The starting design is an 89-residue helical minibinder that rests mainly on its second helix against the flagellar protein FliT from Paraburkholderia.

Target sequence: MNKAVDDVLAEIINVSADLRGRLSELDRVECMVDGILSAPWLEQARTIIRTELMLLSRRKQDLLAKLEALRLDTADLALIPVLRREERDHVVLMRNAQRRVARK

Starting design: MEKSPKERYELAKKYAKENLEFAEKLLKEGKEKVEKGENPFTPEVKEFLDALKFIAGIVERSYPDVVKEPNEKLMKVIKEFEELAKKSE

Here is the predicted structure of the unmutated complex.
């Protein structure tokens, strides 16, 4: 039981790091000066990164649900609200990046 | 986005080829600049090569089977360009 919880927590940490990396990459693509690379190349990269962000966000939500199902004692449940707050922050960052693109 | 998985696959293959051809063109132009005594590695060229490396890496995560070989060639061309720039000082 504790090993299963530890494994899920480690995977959540890894997925969260991957989300931060992909958000950083998306920001770099969105800040590239027009004309350095062709628009189709940049659009391909944006599509890939956005797909990866969606899949990582879904994976994180599934892991949070799994964590809740595996641990029912009070200490483990106290961690779930903190971890869900981190996910909301990542969603806000992703939404703000999309709004920046839409205005341009 | 509206493209089928097969269409996205073919576009990744096409763009990997175009990236390589662009880098090869820059290397050829760089060699011509060195023959004239000019620096082939301007900030603008460096920015283009950095962007090409970055985009190629992103595409390779999704389409490794079709872009790995052209991306490996791309990295060799970029490395050759960087060595050319060192020699030109």
């Amino acid at each position: 039981m504790n090993k299963a919880v530890d494994d899920v927590l480690a995977e959540i940490i890894n997925v969260s790091a991957d989300l931060r990396g992909r958000l950083s990459e998306l920001d770099r693509v969105e800040c590239m000066v027009d004309g350095i690379l062709s628009a189709p190349w940049l659009e391909q990269a944006r599509t890939i990164i956005r797909t990866e962000l969606m899949l990582l966000s879904r994976r994180k939500q599934d892991l949070l649900a799994k964590l809740e199902a595996l641990r029912l004692d009070t200490a483990d449940l106290a961690l779930i609200p903190v971890l869900r707050r981190e996910e909301r922050d990542h969603v806000v960052l992703m939404r703000n990046a999309q709004r920046r693109v839409a205005r341009k | 986005m509206e493209k089928s998985p097969k269409e996205r696959y073919e576009l990744a293959k096409k763009y990997a080829k175009e990236n390589l051809e662009f880098a090869e063109k820059l290397l050829k132009e760089g060699k011509e600049k060195v023959e004239k005594g000019e620096n082939p590695f301007t900030p603008e060229v460096k920015e283009f090569l950095d962007a090409l490396k970055f985009i190629a890496g992103i595409v390779e995560r999704s389409y490794p089977d079709v872009v790995k070989e052209p991306n490996e060639k791309l990295m060799k061309v970029i490395k050759e360009f960087e060595e050319l720039a060192k020699k030109s000082e």

Along that helix, the binder's Ala51, Leu52, Ile55 and Ile58 cover a hydrophobic surface running from the target's loop residues Met32 and Leu37 to its helical Ile48 and Ile49. The binder's Arg61 forms salt bridges with target Glu25 and Glu52, close to the like charge of target Arg22. From the first helix, binder Tyr15 and Asn19 lean on target Trp41.

All structures and effects on binding here are computed, not measured. Each mutant is built on the best design so far, called the reference, and compared with it.

## Arg61Tyr

Would Arg61Tyr be expected to raise or lower binding to the target? Lower it, most likely, and by a lot. No reliable bound arrangement emerges for this mutant. Tyrosine is neutral, so a plausible cause is the loss of arginine's charge pairing with the target's glutamates.

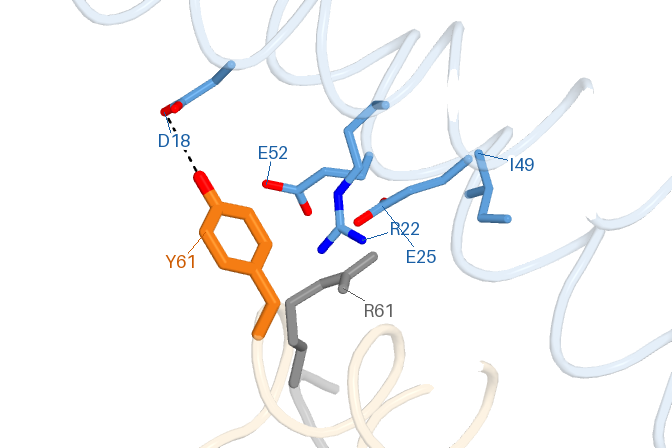
Arg61Tyr near target Arg22, Glu25 and Glu52, with the old side chain in gray, the new one in orange and target residues in blue. Only one of the repeated predictions is pictured each time, with dashes for its possible hydrogen bonds; only those that persist from model to model count as bonds in the text.

## Ile55Val

What's the call on Ile55Val: keep, cut, or indifferent? Keep; predicted binding improves. In the middle of the second helix, isoleucine touches target Met32, Leu37, Leu42 and Ala45. Valine, one carbon smaller, meets target Leu37 and Trp41, while binder Ala51 gains target Ile36. The smaller branch may let the helix settle more comfortably. This mutant becomes the reference.

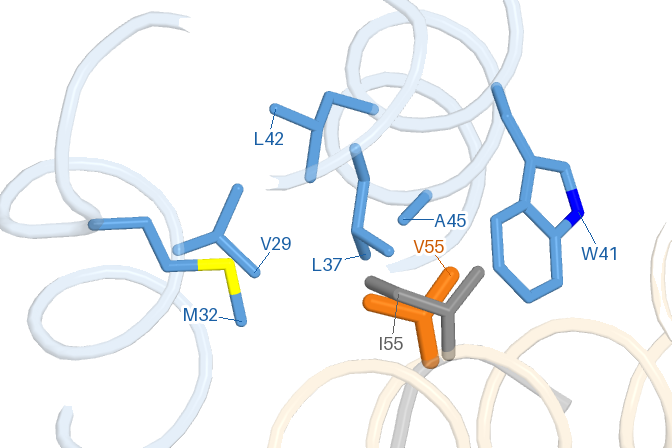
Ile55Val among target Met32, Leu37, Trp41, Leu42 and Ala45.

## Leu11His/Ala51Gly

Does Leu11His/Ala51Gly hurt binding? Yes, it is predicted to hurt badly. On the first helix, Leu11 rests against target Gln44, which histidine only grazes. Glycine removes the Ala51 methyl group that nestles against the target's loop, leaving faint contact with its Met32 and Leu37. Glycine may also loosen the helix, though either edit could be responsible.

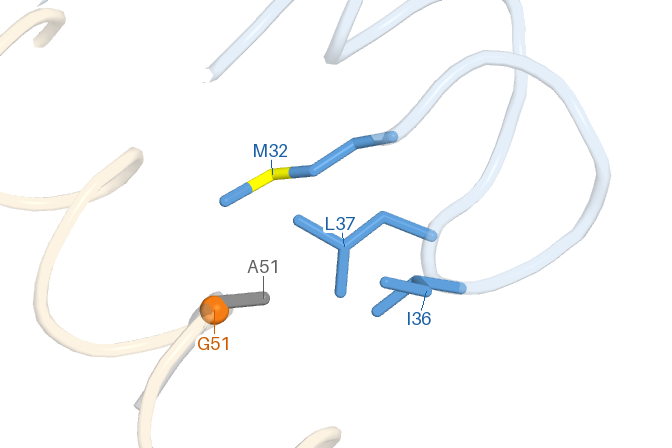
Ala51Gly facing target Met32, Ile36 and Leu37.

## Val59Gly/Tyr63Phe

Relative to the reference, should Val59Gly/Tyr63Phe raise or lower binding? Lower it sharply, according to the prediction. Binder Val59 contacts target Trp41 and Ile48, and Tyr63, in the loop after the second helix, also reaches that isoleucine. The mutant cannot be placed with confidence. Losing valine's whole side chain looks more disruptive than losing a hydroxyl, but the edits are not tested apart.

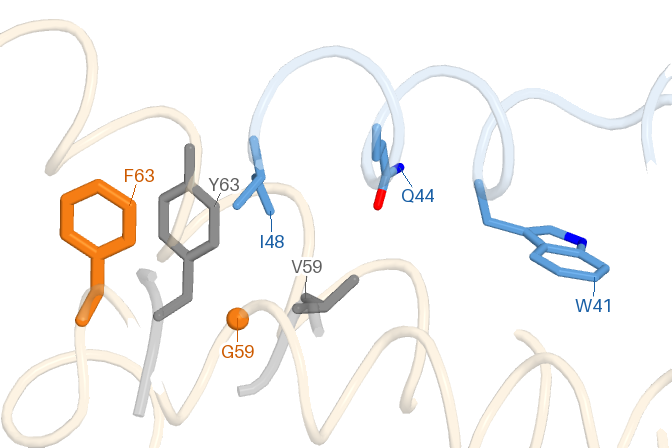
Val59Gly/Tyr63Phe with target Trp41, Gln44 and Ile48.

## Asn19Phe/Ala56His

Keep, cut, or indifferent on Asn19Phe/Ala56His? Cut; computed binding is much worse. Phenylalanine lies against target Trp41 as asparagine does, and histidine, like alanine, merely brushes it. Binder Ala51 loses target Ile36. These modest contact changes do not explain so large a drop.

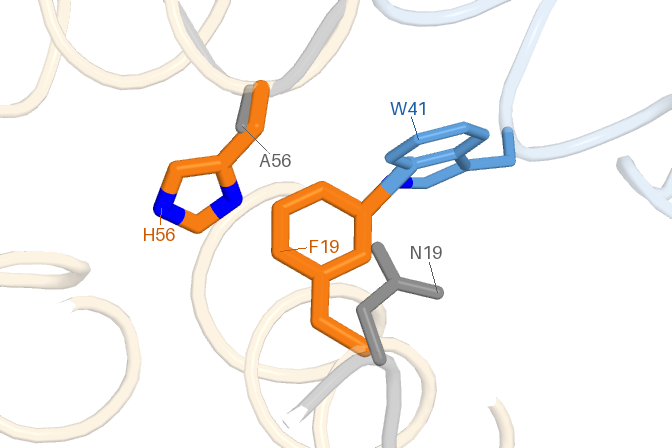
Asn19Phe/Ala56His around target Trp41.

## Ala12Pro/Tyr15Phe

Is Ala12Pro/Tyr15Phe harmful to binding? Yes, the modelled loss is large. Phenylalanine retains tyrosine's contacts with target Pro40 and Trp41, and both new residues press on target Gln44. However, binder Arg8 loses a backbone hydrogen bond to that glutamine, and binder Ala51 leaves target Ile36. Proline may distort the first helix, although the missing tyrosine hydroxyl could matter too.

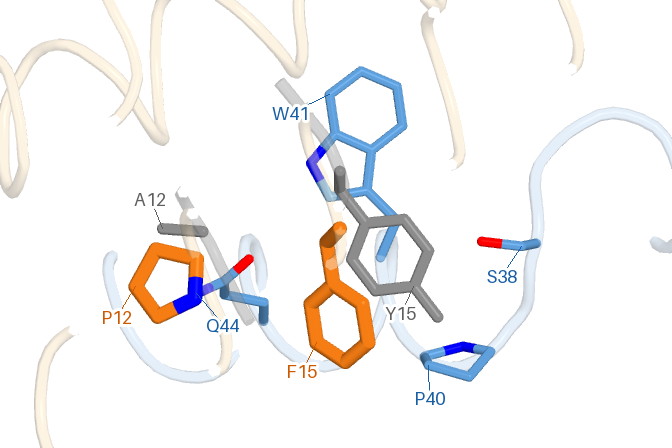
Ala12Pro/Tyr15Phe beside target Pro40, Trp41 and Gln44.

## Asn19Met/Phe54Leu

Would Asn19Met/Phe54Leu be expected to raise or lower binding? Raise it, most likely. Methionine keeps the contact with target Trp41, and binder Glu18 and Phe22 now join it on that ring, with Glu18 adding a hydrogen bond. On the second helix, leucine preserves phenylalanine's contacts with target Glu25, Arg28 and Val29 but gives up Met32.

Some other contacts lapse, including binder Phe48 with target Leu37. Better enclosure of the tryptophan may outweigh these losses, though neither edit can take the credit alone. Both carry into the new reference.

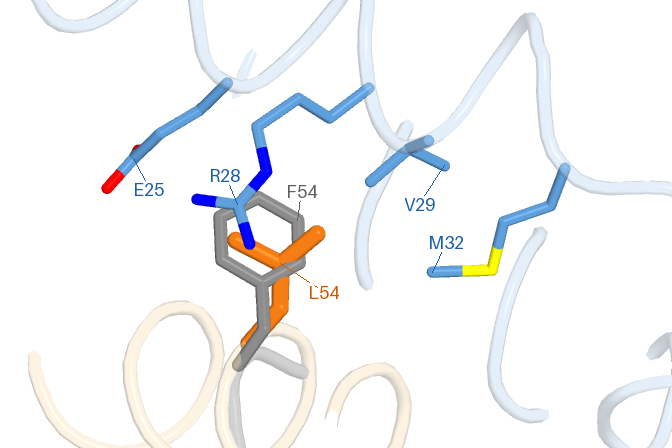
Phe54Leu against target Glu25, Arg28, Val29 and Met32.

## Ala12Tyr/Ile58Asn

What's the verdict on Ala12Tyr/Ile58Asn: keep, cut, or indifferent? Cut; predicted binding falls steeply. Where alanine skims target Gln44, tyrosine reaches target Ile48 and hydrogen bonds to Glu52. Asparagine gives up isoleucine's hold on target Ala45 and Ile48 and hydrogen bonds to Arg22 and Glu25. The binder shifts, and its Glu18 loses the bond to target Trp41. The new polar contacts apparently cannot replace the original fit.

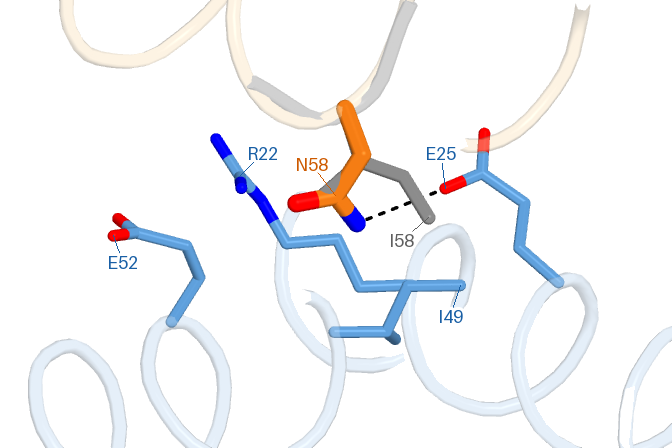
Ile58Asn near target Arg22, Glu25 and Ile49, with the old binder laid onto the new pose.

## Ala12Glu/Glu47Phe

Does Ala12Glu/Glu47Phe hurt binding? Yes, severely, by the computed result. Binder Glu12 gains a hydrogen bond to target Gln44, while position 47 trades target Ile36 for Met32 and Leu37. Despite added packing elsewhere, binder Glu18 lets go of target Trp41 and binder Phe48 of target Ile36, which may cost more than the gains repay.

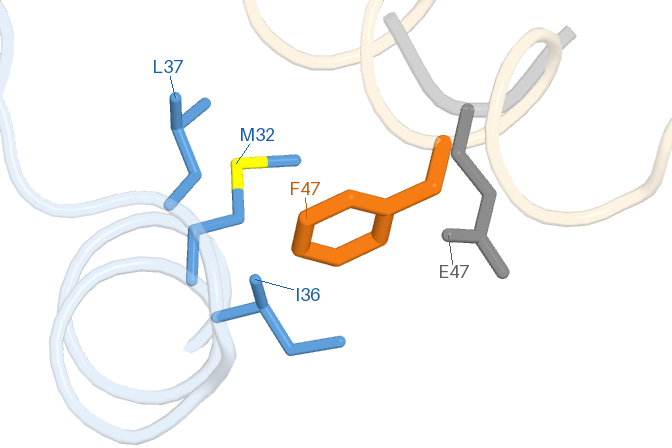
Glu47Phe beside target Met32, Ile36 and Leu37.

## Glu18Leu/Arg61Lys

Against the reference, should Glu18Leu/Arg61Lys raise or lower binding? It is expected to lower it greatly. Leucine touches target Pro40 and Trp41 but cannot make glutamate's hydrogen bond. Lysine keeps the salt bridge to target Glu25 and loses the one to Glu52, perhaps because its compact charged tip spans less than arginine's. The second helix also loses packing against target Leu37. Either edit may contribute.

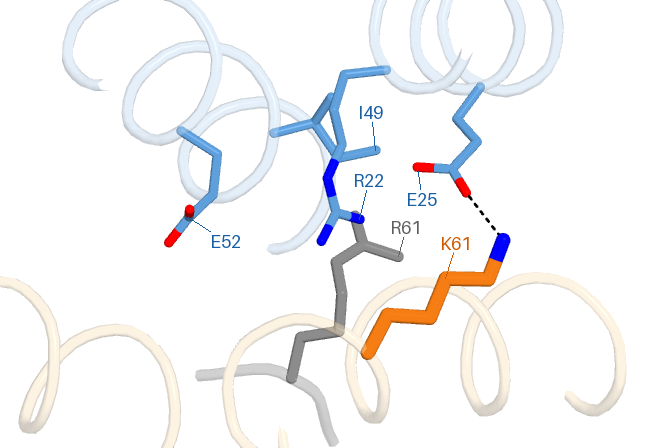
Arg61Lys with target Arg22, Glu25 and Glu52.

## Ala51Tyr/Arg61Asn

Keep, cut, or indifferent on Ala51Tyr/Arg61Asn? Cut; modelled binding is far weaker. There is no trustworthy complex to inspect. Tyrosine may be too bulky for alanine's place against target Met32 and Leu37, but asparagine also removes the charge behind the Arg61 salt bridges, which alone might account for the result.

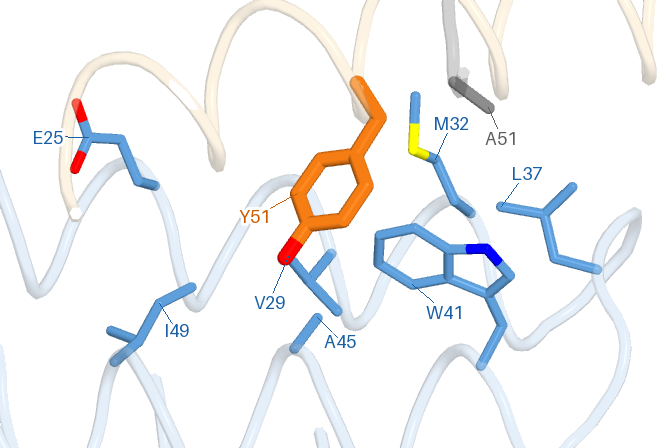
Ala51Tyr amid target Val29, Met32, Leu37 and Trp41.

## Ile58Asn

Does Ile58Asn hurt binding on its own? Yes, the predicted damage is heavy. Isoleucine sits against target Glu25, Ala45, Ile48 and Ile49, and with asparagine the binder finds no convincing placement. Burying an amide on this mostly nonpolar patch is probably costly. This edit could therefore be enough to explain the Ala12Tyr/Ile58Asn result.

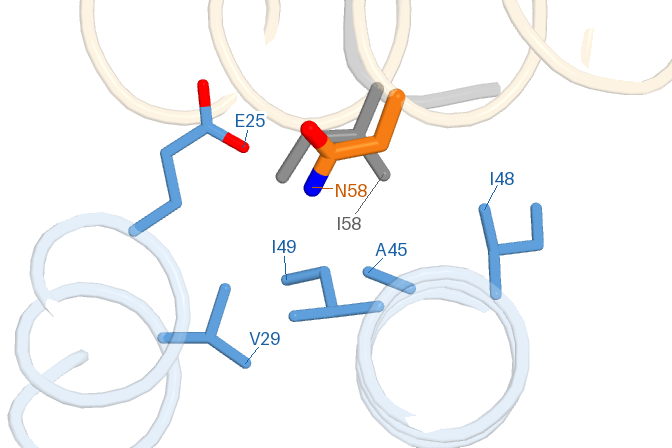
Ile58Asn among target Glu25, Ala45, Ile48 and Ile49.

## Phe48Leu/Ile58Tyr

Would Phe48Leu/Ile58Tyr be expected to raise or lower binding? Lower it substantially, most likely. In the reference, binder Phe48 rests on target Ile36, and binder Ile58 fills the patch around target Ala45. The mutant's position is too uncertain to assign new contacts. Tyrosine may overfill that patch, though the leucine could share the blame.

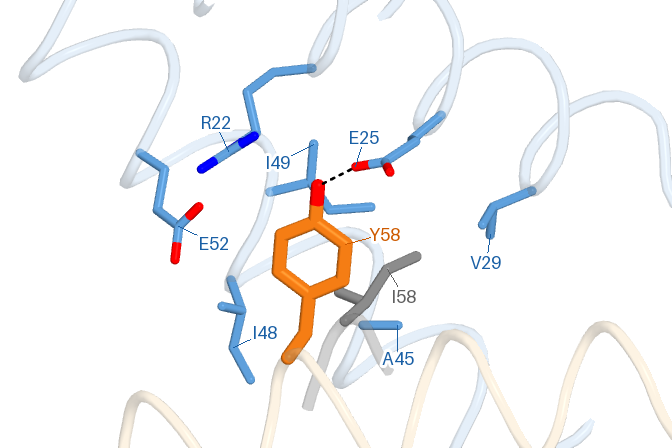
Ile58Tyr facing target Glu25, Ala45, Ile48 and Ile49.

## Arg61Phe

What's the call on Arg61Phe: keep, cut, or indifferent? Cut; computed binding drops a long way. The ring lies against target Glu52 but cannot form salt bridges, and binder Val59 loses target Gln44. As with tyrosine, aromatic bulk seems a poor substitute for charge between the target's glutamates.

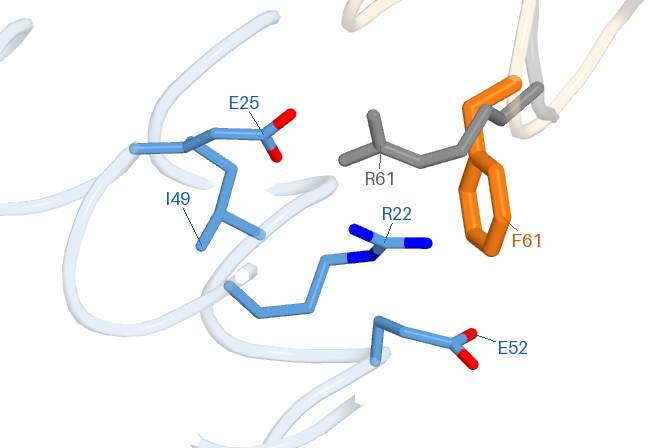
Arg61Phe near target Arg22, Glu25, Ile49 and Glu52.

## Tyr15Leu/Phe48Leu

Does Tyr15Leu/Phe48Leu weaken binding? Yes, a major loss is predicted. Position 15 keeps target Trp41 and Gln44 but leaves Pro40 for Ala45 and Ile48, while position 48 moves from target Ile36 to Leu37. The whole binder repositions, separating its Glu18 from target Trp41. One or both original residues may help hold it in register.

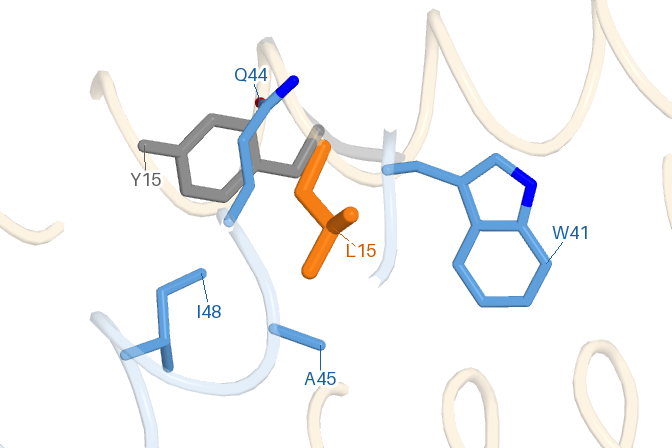
Tyr15Leu with target Trp41, Gln44, Ala45 and Ile48, the old binder superimposed on the new pose.

## Arg61Ala

Relative to the reference, would Arg61Ala raise or lower predicted binding? Lower it, by a wide margin. Alanine makes no lasting contact with the target. Binder Phe48 gains target Leu37 and binder Leu52 gains target Trp41, but neither this nor relief from repulsion by target Arg22 appears to offset the missing salt bridges.

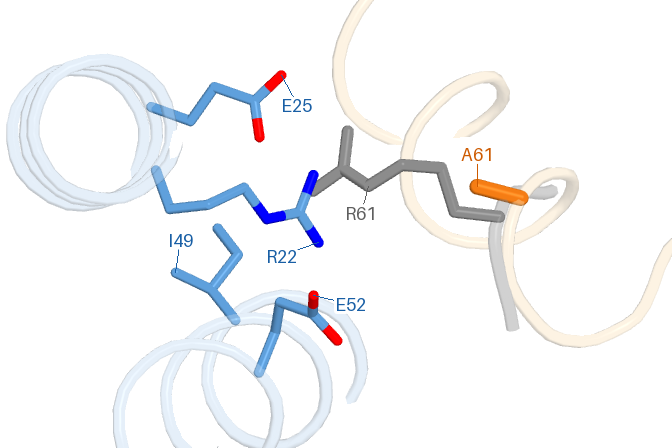
Arg61Ala opposite target Arg22, Glu25 and Glu52.

## Phe48Lys/Phe81Tyr

Keep, cut, or indifferent on Phe48Lys/Phe81Tyr? Keep; modelled binding improves. Lysine maintains phenylalanine's contact with target Ile36, and binder Phe22 gains target Leu37. Position 81, on the third helix, has no consistent target contact before or after. Lysine may lay its hydrocarbon stem on the target's loop with its charge in water, but the contacts do not reveal which edit helps. Both join the reference.

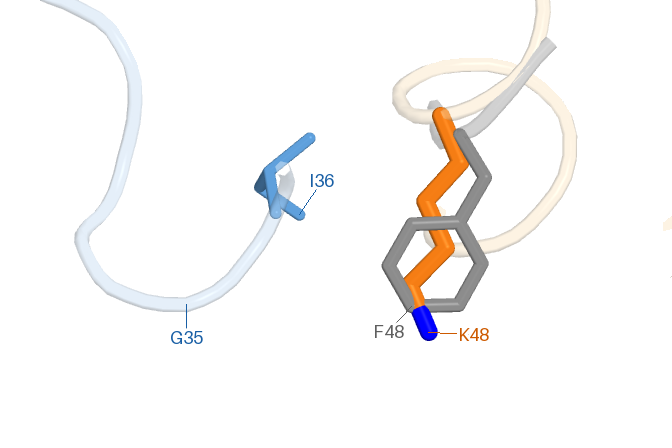
Phe48Lys beside target Gly35 and Ile36.

## What FliT wants from a binder

The best design overall carries Asn19Met/Phe48Lys/Phe54Leu/Ile55Val/Phe81Tyr. It is predicted to bind far better than the starting design, and its interface is modelled with confidence.

Final design: MEKSPKERYELAKKYAKEMLEFAEKLLKEGKEKVEKGENPFTPEVKEKLDALKLVAGIVERSYPDVVKEPNEKLMKVIKEYEELAKKSE

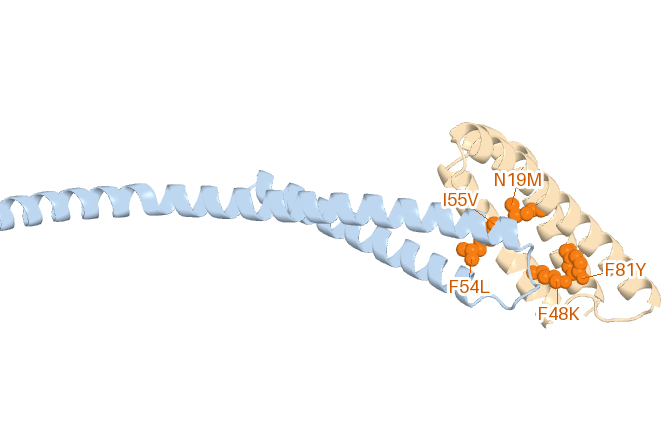
The final complex, with the target in pale blue, the binder in pale orange and side chains that differ from the start as orange spheres.

The predictions most clearly favor arginine at binder position 61, bridging target Glu25 and Glu52, and a hydrophobic residue such as isoleucine at 58, against target Ala45, Ile48 and Ile49. Tyrosine, phenylalanine or alanine at 61, or asparagine at 58, each suffices for a large predicted loss.

Elsewhere on the second helix, they favor modestly sized nonpolar side chains: Ala51, Leu52, Leu54, Val55 and Val59, of which only Val55 is supported by a single edit. Position 48 need not be aromatic, since lysine also reaches target Ile36. On the first helix, the favored arrangement surrounds target Trp41 with binder Tyr15, Met19, Phe22 and a hydrogen-bonding Glu18.

Paired edits suggest, less firmly, avoiding glycine or proline in the contacting helices and large rings at 51 or 58. Above all, the predictions favor preserving the salt bridges, the hydrophobic center and the enclosure of the target's tryptophan over adding new contacts at their expense.